Side-chain substitutions in a minibinder directed at a bacterial racemase family protein

The target was a bacterial protein of the aspartate/glutamate racemase family, modelled with this sequence: MTVAAGGAPIGGAAVGILMLDARFPRVPGDMGNGDTWPFPVLYEIVRGATPERVVRRRAEGLDGAFLDAARRLVDCGARAVTTVCGFLSLFQSELAARAGVPVASSTLMQVPALDRMLPPGKRTGVVTVSRESLWDDHFTAVGASPHTPLAGKQWGPEQHRRQI

Its site comprised an exposed strand edge, neighbouring loops and helices, and a largely hydrophobic patch bordered by charged residues. The 73-residue minibinder met this surface with an N-terminal loop, two helices and a further loop leading into a C-terminal strand. Its starting sequence was: DREYFDIDADEVFDYVDKNRDKILKEGIDALESLLKALKDSNLSDEQKELIILYMKIPIIQYLYNRIYIIVIN

Modelled complex:
Amino acid sequence: MTVAAGGAPIGGAAVGILMLDARFPRVPGDMGNGDTWPFPVLYEIVRGATPERVVRRRAEGLDGAFLDAARRLVDCGARAVTTVCGFLSLFQSELAARAGVPVASSTLMQVPALDRMLPPGKRTGVVTVSRESLWDDHFTAVGASPHTPLAGKQWGPEQHRRQI
Amino acid sequence: DREYFDIDADEVFDYVDKNRDKILKEGIDALESLLKALKDSNLSDEQKELIILYMKIPIIQYLYNRIYIIVIN
Repeated sequence: MTVAAGGAPIGGAAVGILMLDARFPRVPGDMGNGDTWPFPVLYEIVRGATPERVVRRRAEGLDGAFLDAARRLVDCGARAVTTVCGFLSLFQSELAARAGVPVASSTLMQVPALDRMLPPGKRTGVVTVSRESLWDDHFTAVGASPHTPLAGKQWGPEQHRRQI
Repeated sequence: DREYFDIDADEVFDYVDKNRDKILKEGIDALESLLKALKDSNLSDEQKELIILYMKIPIIQYLYNRIYIIVIN
């Protein structure tokens, strides 16, 4: 059982979470189960925003739906908005400009910061659930280099199978 | 012209999935320690809210965005 020890000390600053339209059980520990978090979170499911549409079809036509959902979260008390899906980096500029609270659309927002922190000989790499689905635009939308090294699920690279 | 690097992506995802509860607990414990210190501070309510935001969001993103950022050579 996750202890709600942060309820009193961290109450009052609700994080709004934009959810994809995916239907599966919400067990404890899952993002979509409110008992996972010891601090207030608000959820908004974006109807029609299926994982296939967001990931494989670059969330085509969904920018308005995500903005409306972000605004509903803010209307309900969210002081910041984040998402369940890192592929939503595509919407960073629009959401940040129009939602009225801070927006962190994607883990990819961390790439520019790490690039600036790393010593010579070290680089930031990204591992994704779908290597073919993460395009240059996903990186540049959050100020990250489109040349950021990428790995991910799909047919495994020959090197992984040989394992030196 | 996309640059790729060699890593077993299934192992990365499996590690995070298997360790999600532990990683979440560690992040929450760190957040609780910081919030305890903030109670004794002269920081404004706005500053406290920003700090809280920055601590909560990376925890959520790391565990659930299905994109992991790592350091490579």

All structures and binding outcomes described here came from computation rather than experiment. Each round altered the best design so far, termed the template.

In the first round, binding was evaluated for Arg2→Tyr with Glu3→Leu, which neither helped nor hurt in the prediction. The binder's N-terminal loop lost salt bridges to target Asp136 and Arg123. Tyr2 instead lay against target Trp135 and Asp136, while Leu3 kept the backbone hydrogen bond to target Leu150. The two salt bridges appeared replaceable, and the template was unchanged.

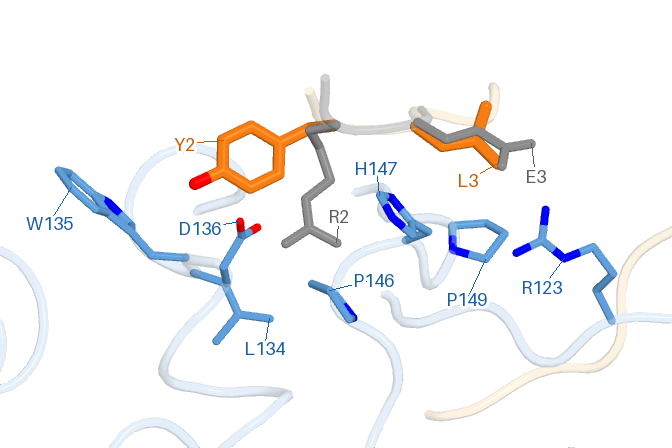
Arg2→Tyr and Glu3→Leu, with old side chains in gray, new ones in orange, and target residues including Arg123, Trp135 and Asp136 in blue. Dashes in these pictures mark polar contacts in a single prediction; the discussion ignores those that don't recur across predictions.

Applied alone, Arg2→Tyr was predicted to be neutral for binding. The same aromatic contacts replaced the arginine's salt bridge, its hydrogen bond to the target Pro146 backbone and its packing against target Phe139 and Leu150. The exchange seemed roughly even and was not adopted.

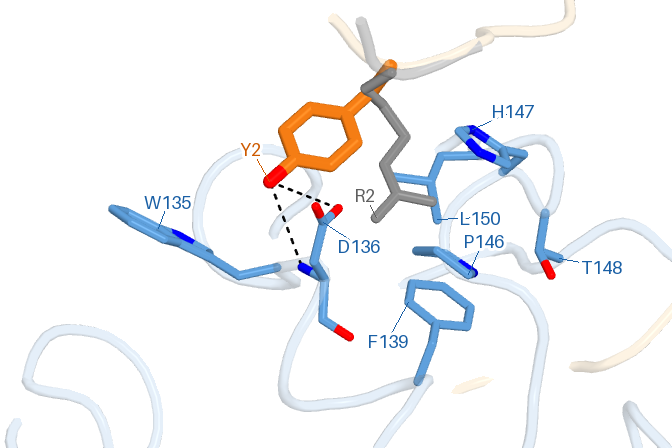
Arg2→Tyr with target Trp135, Asp136, Phe139 and Pro146.

The Ile28→Thr variant looked, as modelled, like neither a better nor a worse binder than the template. In the first helix, threonine preserved the contact with target Pro38 and added one with target Ile10, perhaps because it shares isoleucine's branched shape. Isoleucine was retained.

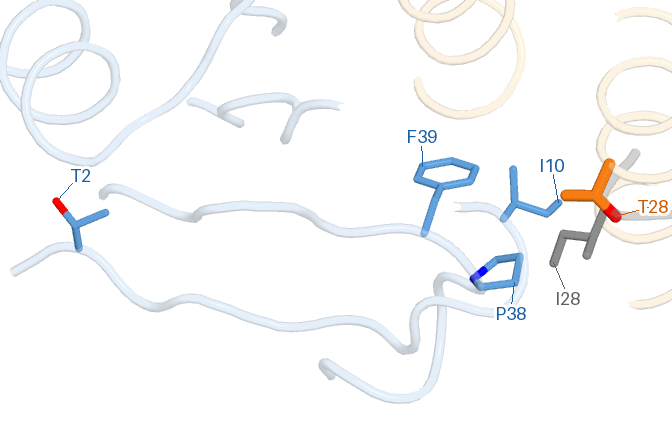
Ile28→Thr with target Ile10, Pro38 and Phe39.

With Arg66→Gly, the binder was expected to bind more strongly. Located in the loop before the binder's strand, the arginine had rested on target Val129 but held its positive charge near target Lys153. Glycine removed that pairing and kept the backbone hydrogen bond to Val129. Relief of repulsion, greater backbone freedom or both may have helped, and this variant became the template.

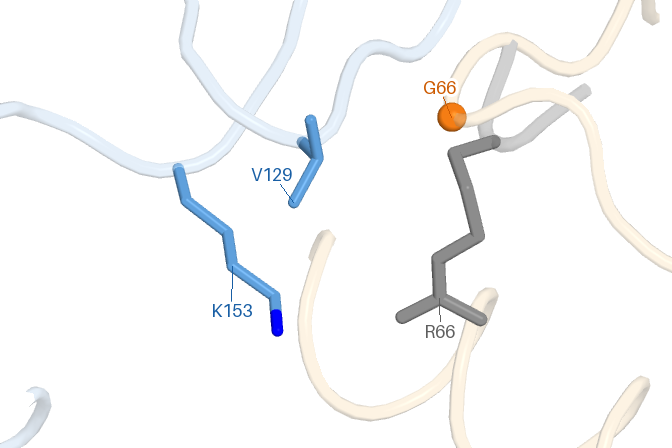
Arg66→Gly with target Val129 and Lys153.

Pro58→Gln with Asn65→Gln was a predicted gain for binding. Binder position 58, in the second helix, only grazed target Gln110 before and after. In the following loop, Asn65 had hydrogen bonded to the backbone of target Thr83, Gly86 and Thr107, whereas Gln65 merely brushed target Val84 in this model. These contacts did not explain the gain. Removing proline may have regularised the helix, but neither substitution was tested alone. Both were carried forward.

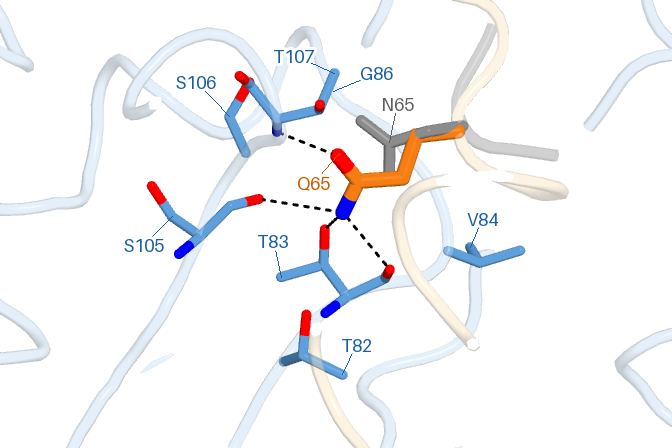
Asn65→Gln with target Thr83, Val84, Gly86 and Thr107.

Binding was next evaluated for Leu53→Lys with Ile67→Ala, which hurt it severely in the prediction. Leu53, in the second helix, had contacted target Ala13, Arg79 and Ala80; lysine hydrogen bonded to the Arg79 backbone but brought like charges together. On the binder's strand, alanine touched only target Thr128, giving up isoleucine's contacts with target Gly86, Phe87, Thr107, Leu108 and Leu134. Repulsion or an underfilled pocket could each have contributed, and the pair was discarded.

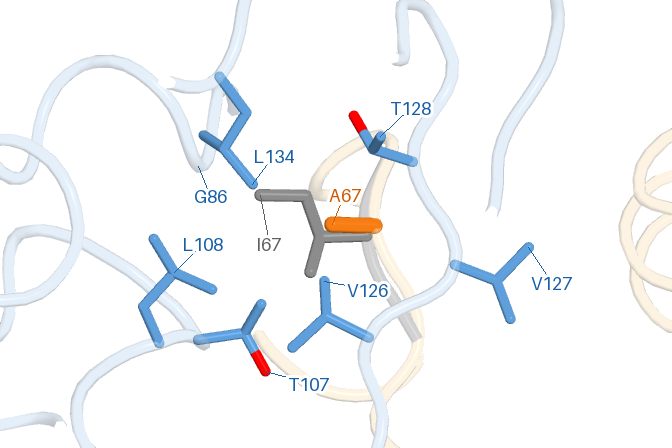
Ile67→Ala with target Gly86, Thr107, Leu108, Thr128 and Leu134.

Applied to the same template, Gly66→Ile was predicted to be detrimental to binding. Isoleucine kept the backbone bond to target Val129 and added packing against target residues including Cys85, Phe87 and Ile164, so lost contacts were not the explanation. Since glycine had now outperformed both a charged and a hydrophobic residue, the loop probably benefited from its small size or flexibility. Glycine stayed.

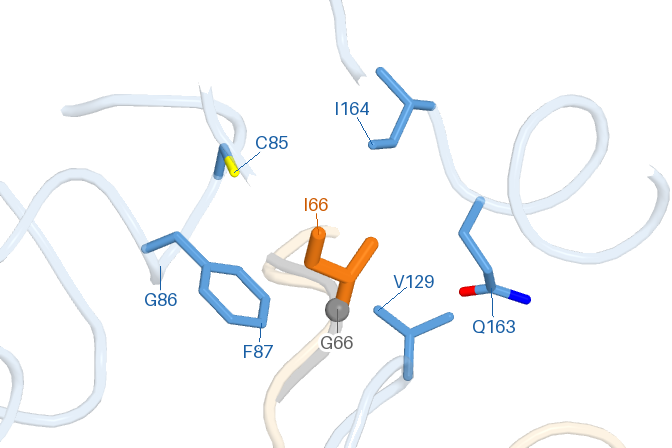
Gly66→Ile with target Cys85, Phe87, Val129, Gln163 and Ile164.

The variant combining Ile28→Met and Ile67→Trp looked like a worse binder than the template in the computation. Methionine met target Pro38 and Phe39 as isoleucine had, while tryptophan extended the pocket contacts to target Val126 and Thr128. Contacts shifted elsewhere too, and binder Asp10 lost its salt bridge to target Lys153. The bulky ring may have disturbed the fit, although the methionine could not be excluded as a cause. Neither was kept.

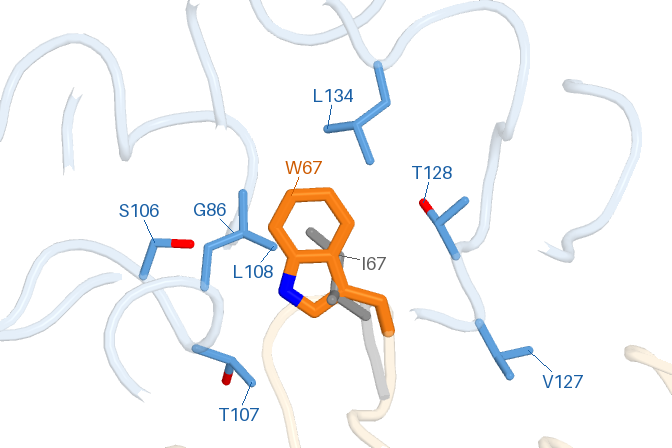
Ile67→Trp with target Gly86, Leu108, Thr128 and Leu134.

With Tyr4→Trp, the binder was expected to bind about as strongly as before. Either ring in this N-terminal position lay against target Arg131 and Leu150, suggesting that the larger one had little to add. Tyrosine remained in the template.

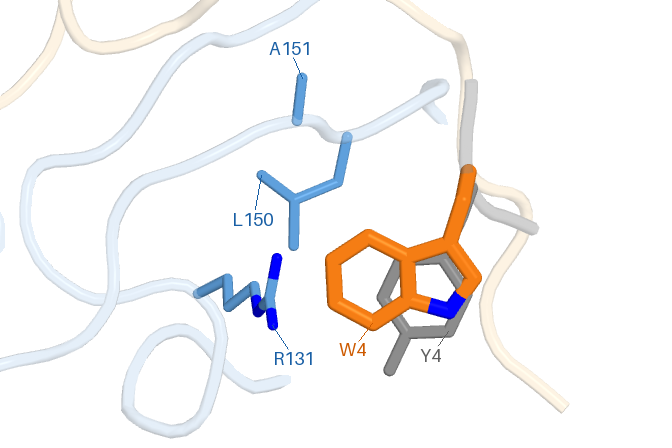
Tyr4→Trp with target Arg131, Leu150 and Ala151.

Phe5→Val with Ile67→Leu was computed to be binding-neutral. In the N-terminal loop, valine lost the ring's contacts with target Gly125, Val126 and Ala151, but still touched target Pro149 and kept the backbone bond to target Leu150. Leucine preserved isoleucine's pocket contacts and also reached target Val126 and Thr128. Both may have been tolerated, or their effects may have cancelled. The template stood.

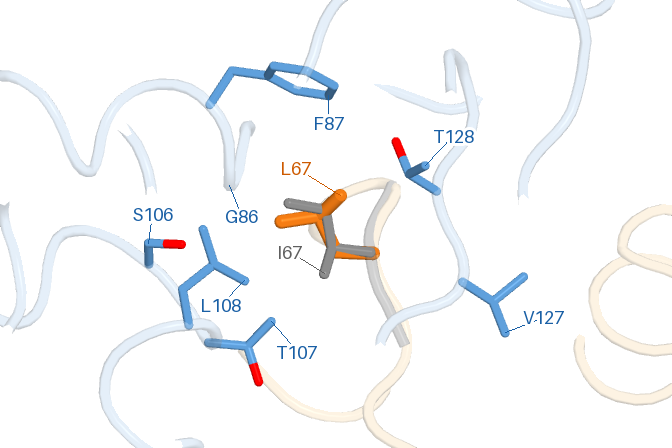
Ile67→Leu with target Gly86, Phe87, Leu108 and Thr128.

Binding was then evaluated for Leu31→Ala with Glu49→Asp, which greatly reduced the predicted affinity. Both substitutions shortened a side chain. In the first helix, alanine no longer reached target Phe39; in the second, aspartate lost the salt bridge to target Arg79. Binder Lys56 also lost its hydrogen bond to the target Ala13 backbone. Reach seemed important here, though the two effects could not be separated, and the variant was dropped.

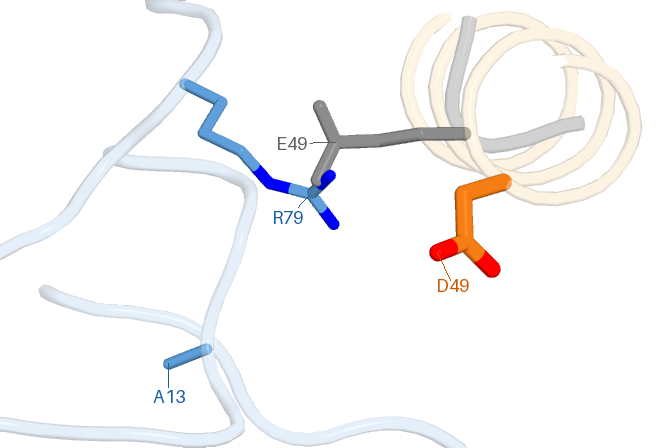
Glu49→Asp with target Ala13 and Arg79.

Applied together, Phe5→Trp and Ile60→Arg were predicted to be highly detrimental to binding. Tryptophan retained much of phenylalanine's packing, along with the backbone bond. Ile60, in the second helix, had nestled among target Val15, Ile17, Met31, Trp37, Phe39 and Thr82, whereas arginine contacted only target Trp37 and Pro38. Placing a charge in this hydrophobic patch was the likelier cause, but it was not isolated. Both substitutions were rejected.

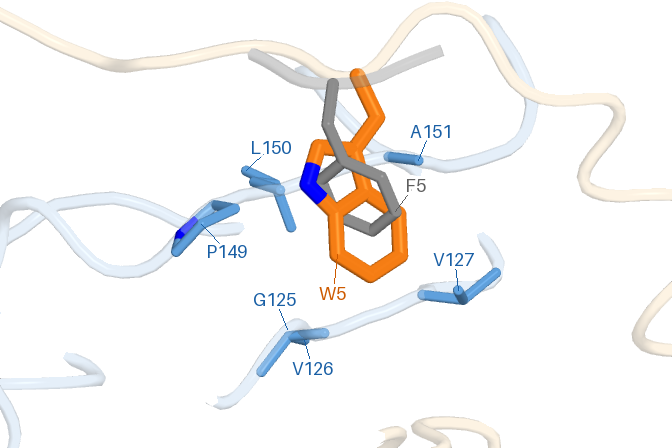
Phe5→Trp with target Gly125, Val127, Pro149 and Ala151.

The variant carrying Leu35→Glu and Asn42→Asp looked, as modelled, like a better binder than the template. Neither binder position, 35 in the first helix or 42 in the loop after it, made persistent contact with the target before or after, so the contacts offered no explanation. The added negative charge may have acted on the binder's own fold or through longer-range electrostatics. This variant became the template.

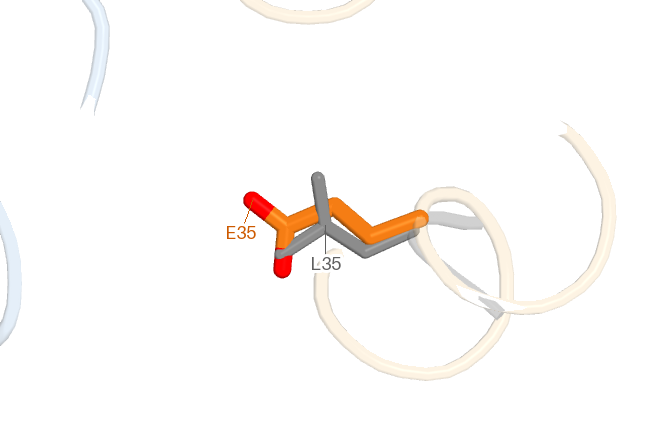
Leu35→Glu, with no target residue near enough to be drawn.

With Leu53→Asn, the binder was expected to bind less strongly. Asparagine kept the contact with target Ala80 and gained target Val15, but lost target Ala13 and Arg79. Leucine probably suited the alanines and the arginine's aliphatic stem better than a polar side chain did, a reading consistent with the earlier lysine variant. Leucine was retained.

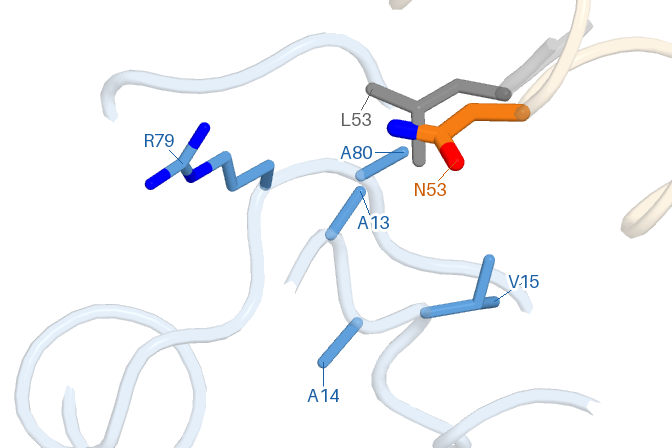
Leu53→Asn with target Ala13, Val15, Arg79 and Ala80.

Ile7→Val was neutral for predicted binding. Both side chains, in the loop before the first helix, only skimmed target Val127 and Ala151, so trimming a methyl group presumably cost little. The template was unchanged.

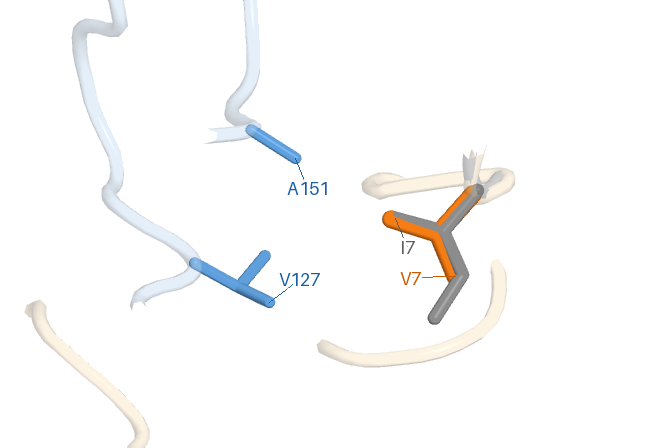
Ile7→Val with target Val127 and Ala151.

Binding was evaluated for Lys56→Asp, which was predicted to weaken it greatly. In the second helix, aspartate still touched target Val15 and Phe39, but the hydrogen bond to the target Ala13 backbone disappeared, as did the contact between binder Ile28 and target Phe39. Lysine can lie along a nonpolar surface and donate a hydrogen bond at its tip, whereas a short carboxylate probably suited neither role. The substitution was discarded.

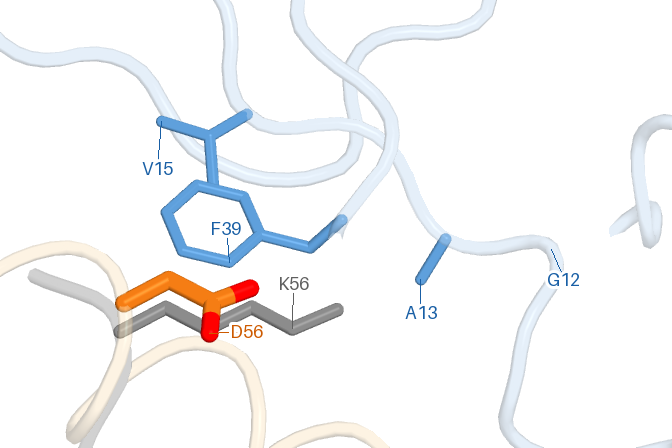
Lys56→Asp with target Gly12, Ala13, Val15 and Phe39.

The best design therefore carried Leu35→Glu, Asn42→Asp, Pro58→Gln, Asn65→Gln and Arg66→Gly. It was predicted to bind far better than the starting design, with a confidently modelled interface. Its sequence was: DREYFDIDADEVFDYVDKNRDKILKEGIDALESLEKALKDSDLSDEQKELIILYMKIQIIQYLYQGIYIIVIN

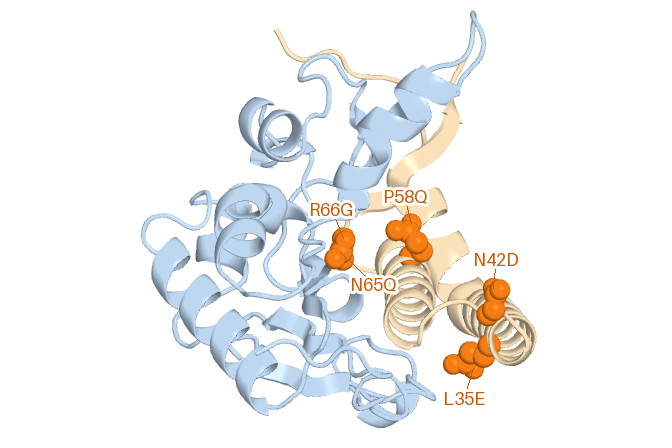
The final complex, with the target in pale blue, the binder in pale orange and the substituted side chains as orange spheres.

Overall, the predictions favoured a binder that combined backbone pairing with well-fitted hydrophobic side chains. Binder Tyr68, Ile70 and Ile72 paired with target Val127, Gly125 and Arg123, and binder Glu3 and Phe5 with target Leu150. Glycine was preferred over arginine or isoleucine at binder position 66. Beside it, Gln65 hydrogen bonded to target Thr82, Thr83, Gly86 and Thr107 in the final model, although it had been introduced only together with Gln58. Single substitutions supported a hydrophobic leucine at binder position 53 and a long hydrogen bond donor, lysine, at 56.

Paired substitutions pointed less directly to medium-sized aliphatic residues at binder positions 31, 60 and 67, a glutamate at 49 long enough to reach target Arg79, and acidic residues at 35 and 42, away from the interface. Binder positions 2, 3, 4 and 7 tolerated the changes tried. The predictions argued against positive charge beside target Arg79 or Lys153, charge within the patch around target Trp37 and Phe39, shortening the side chains at binder positions 31, 49 and 56, and large changes in size at binder position 67.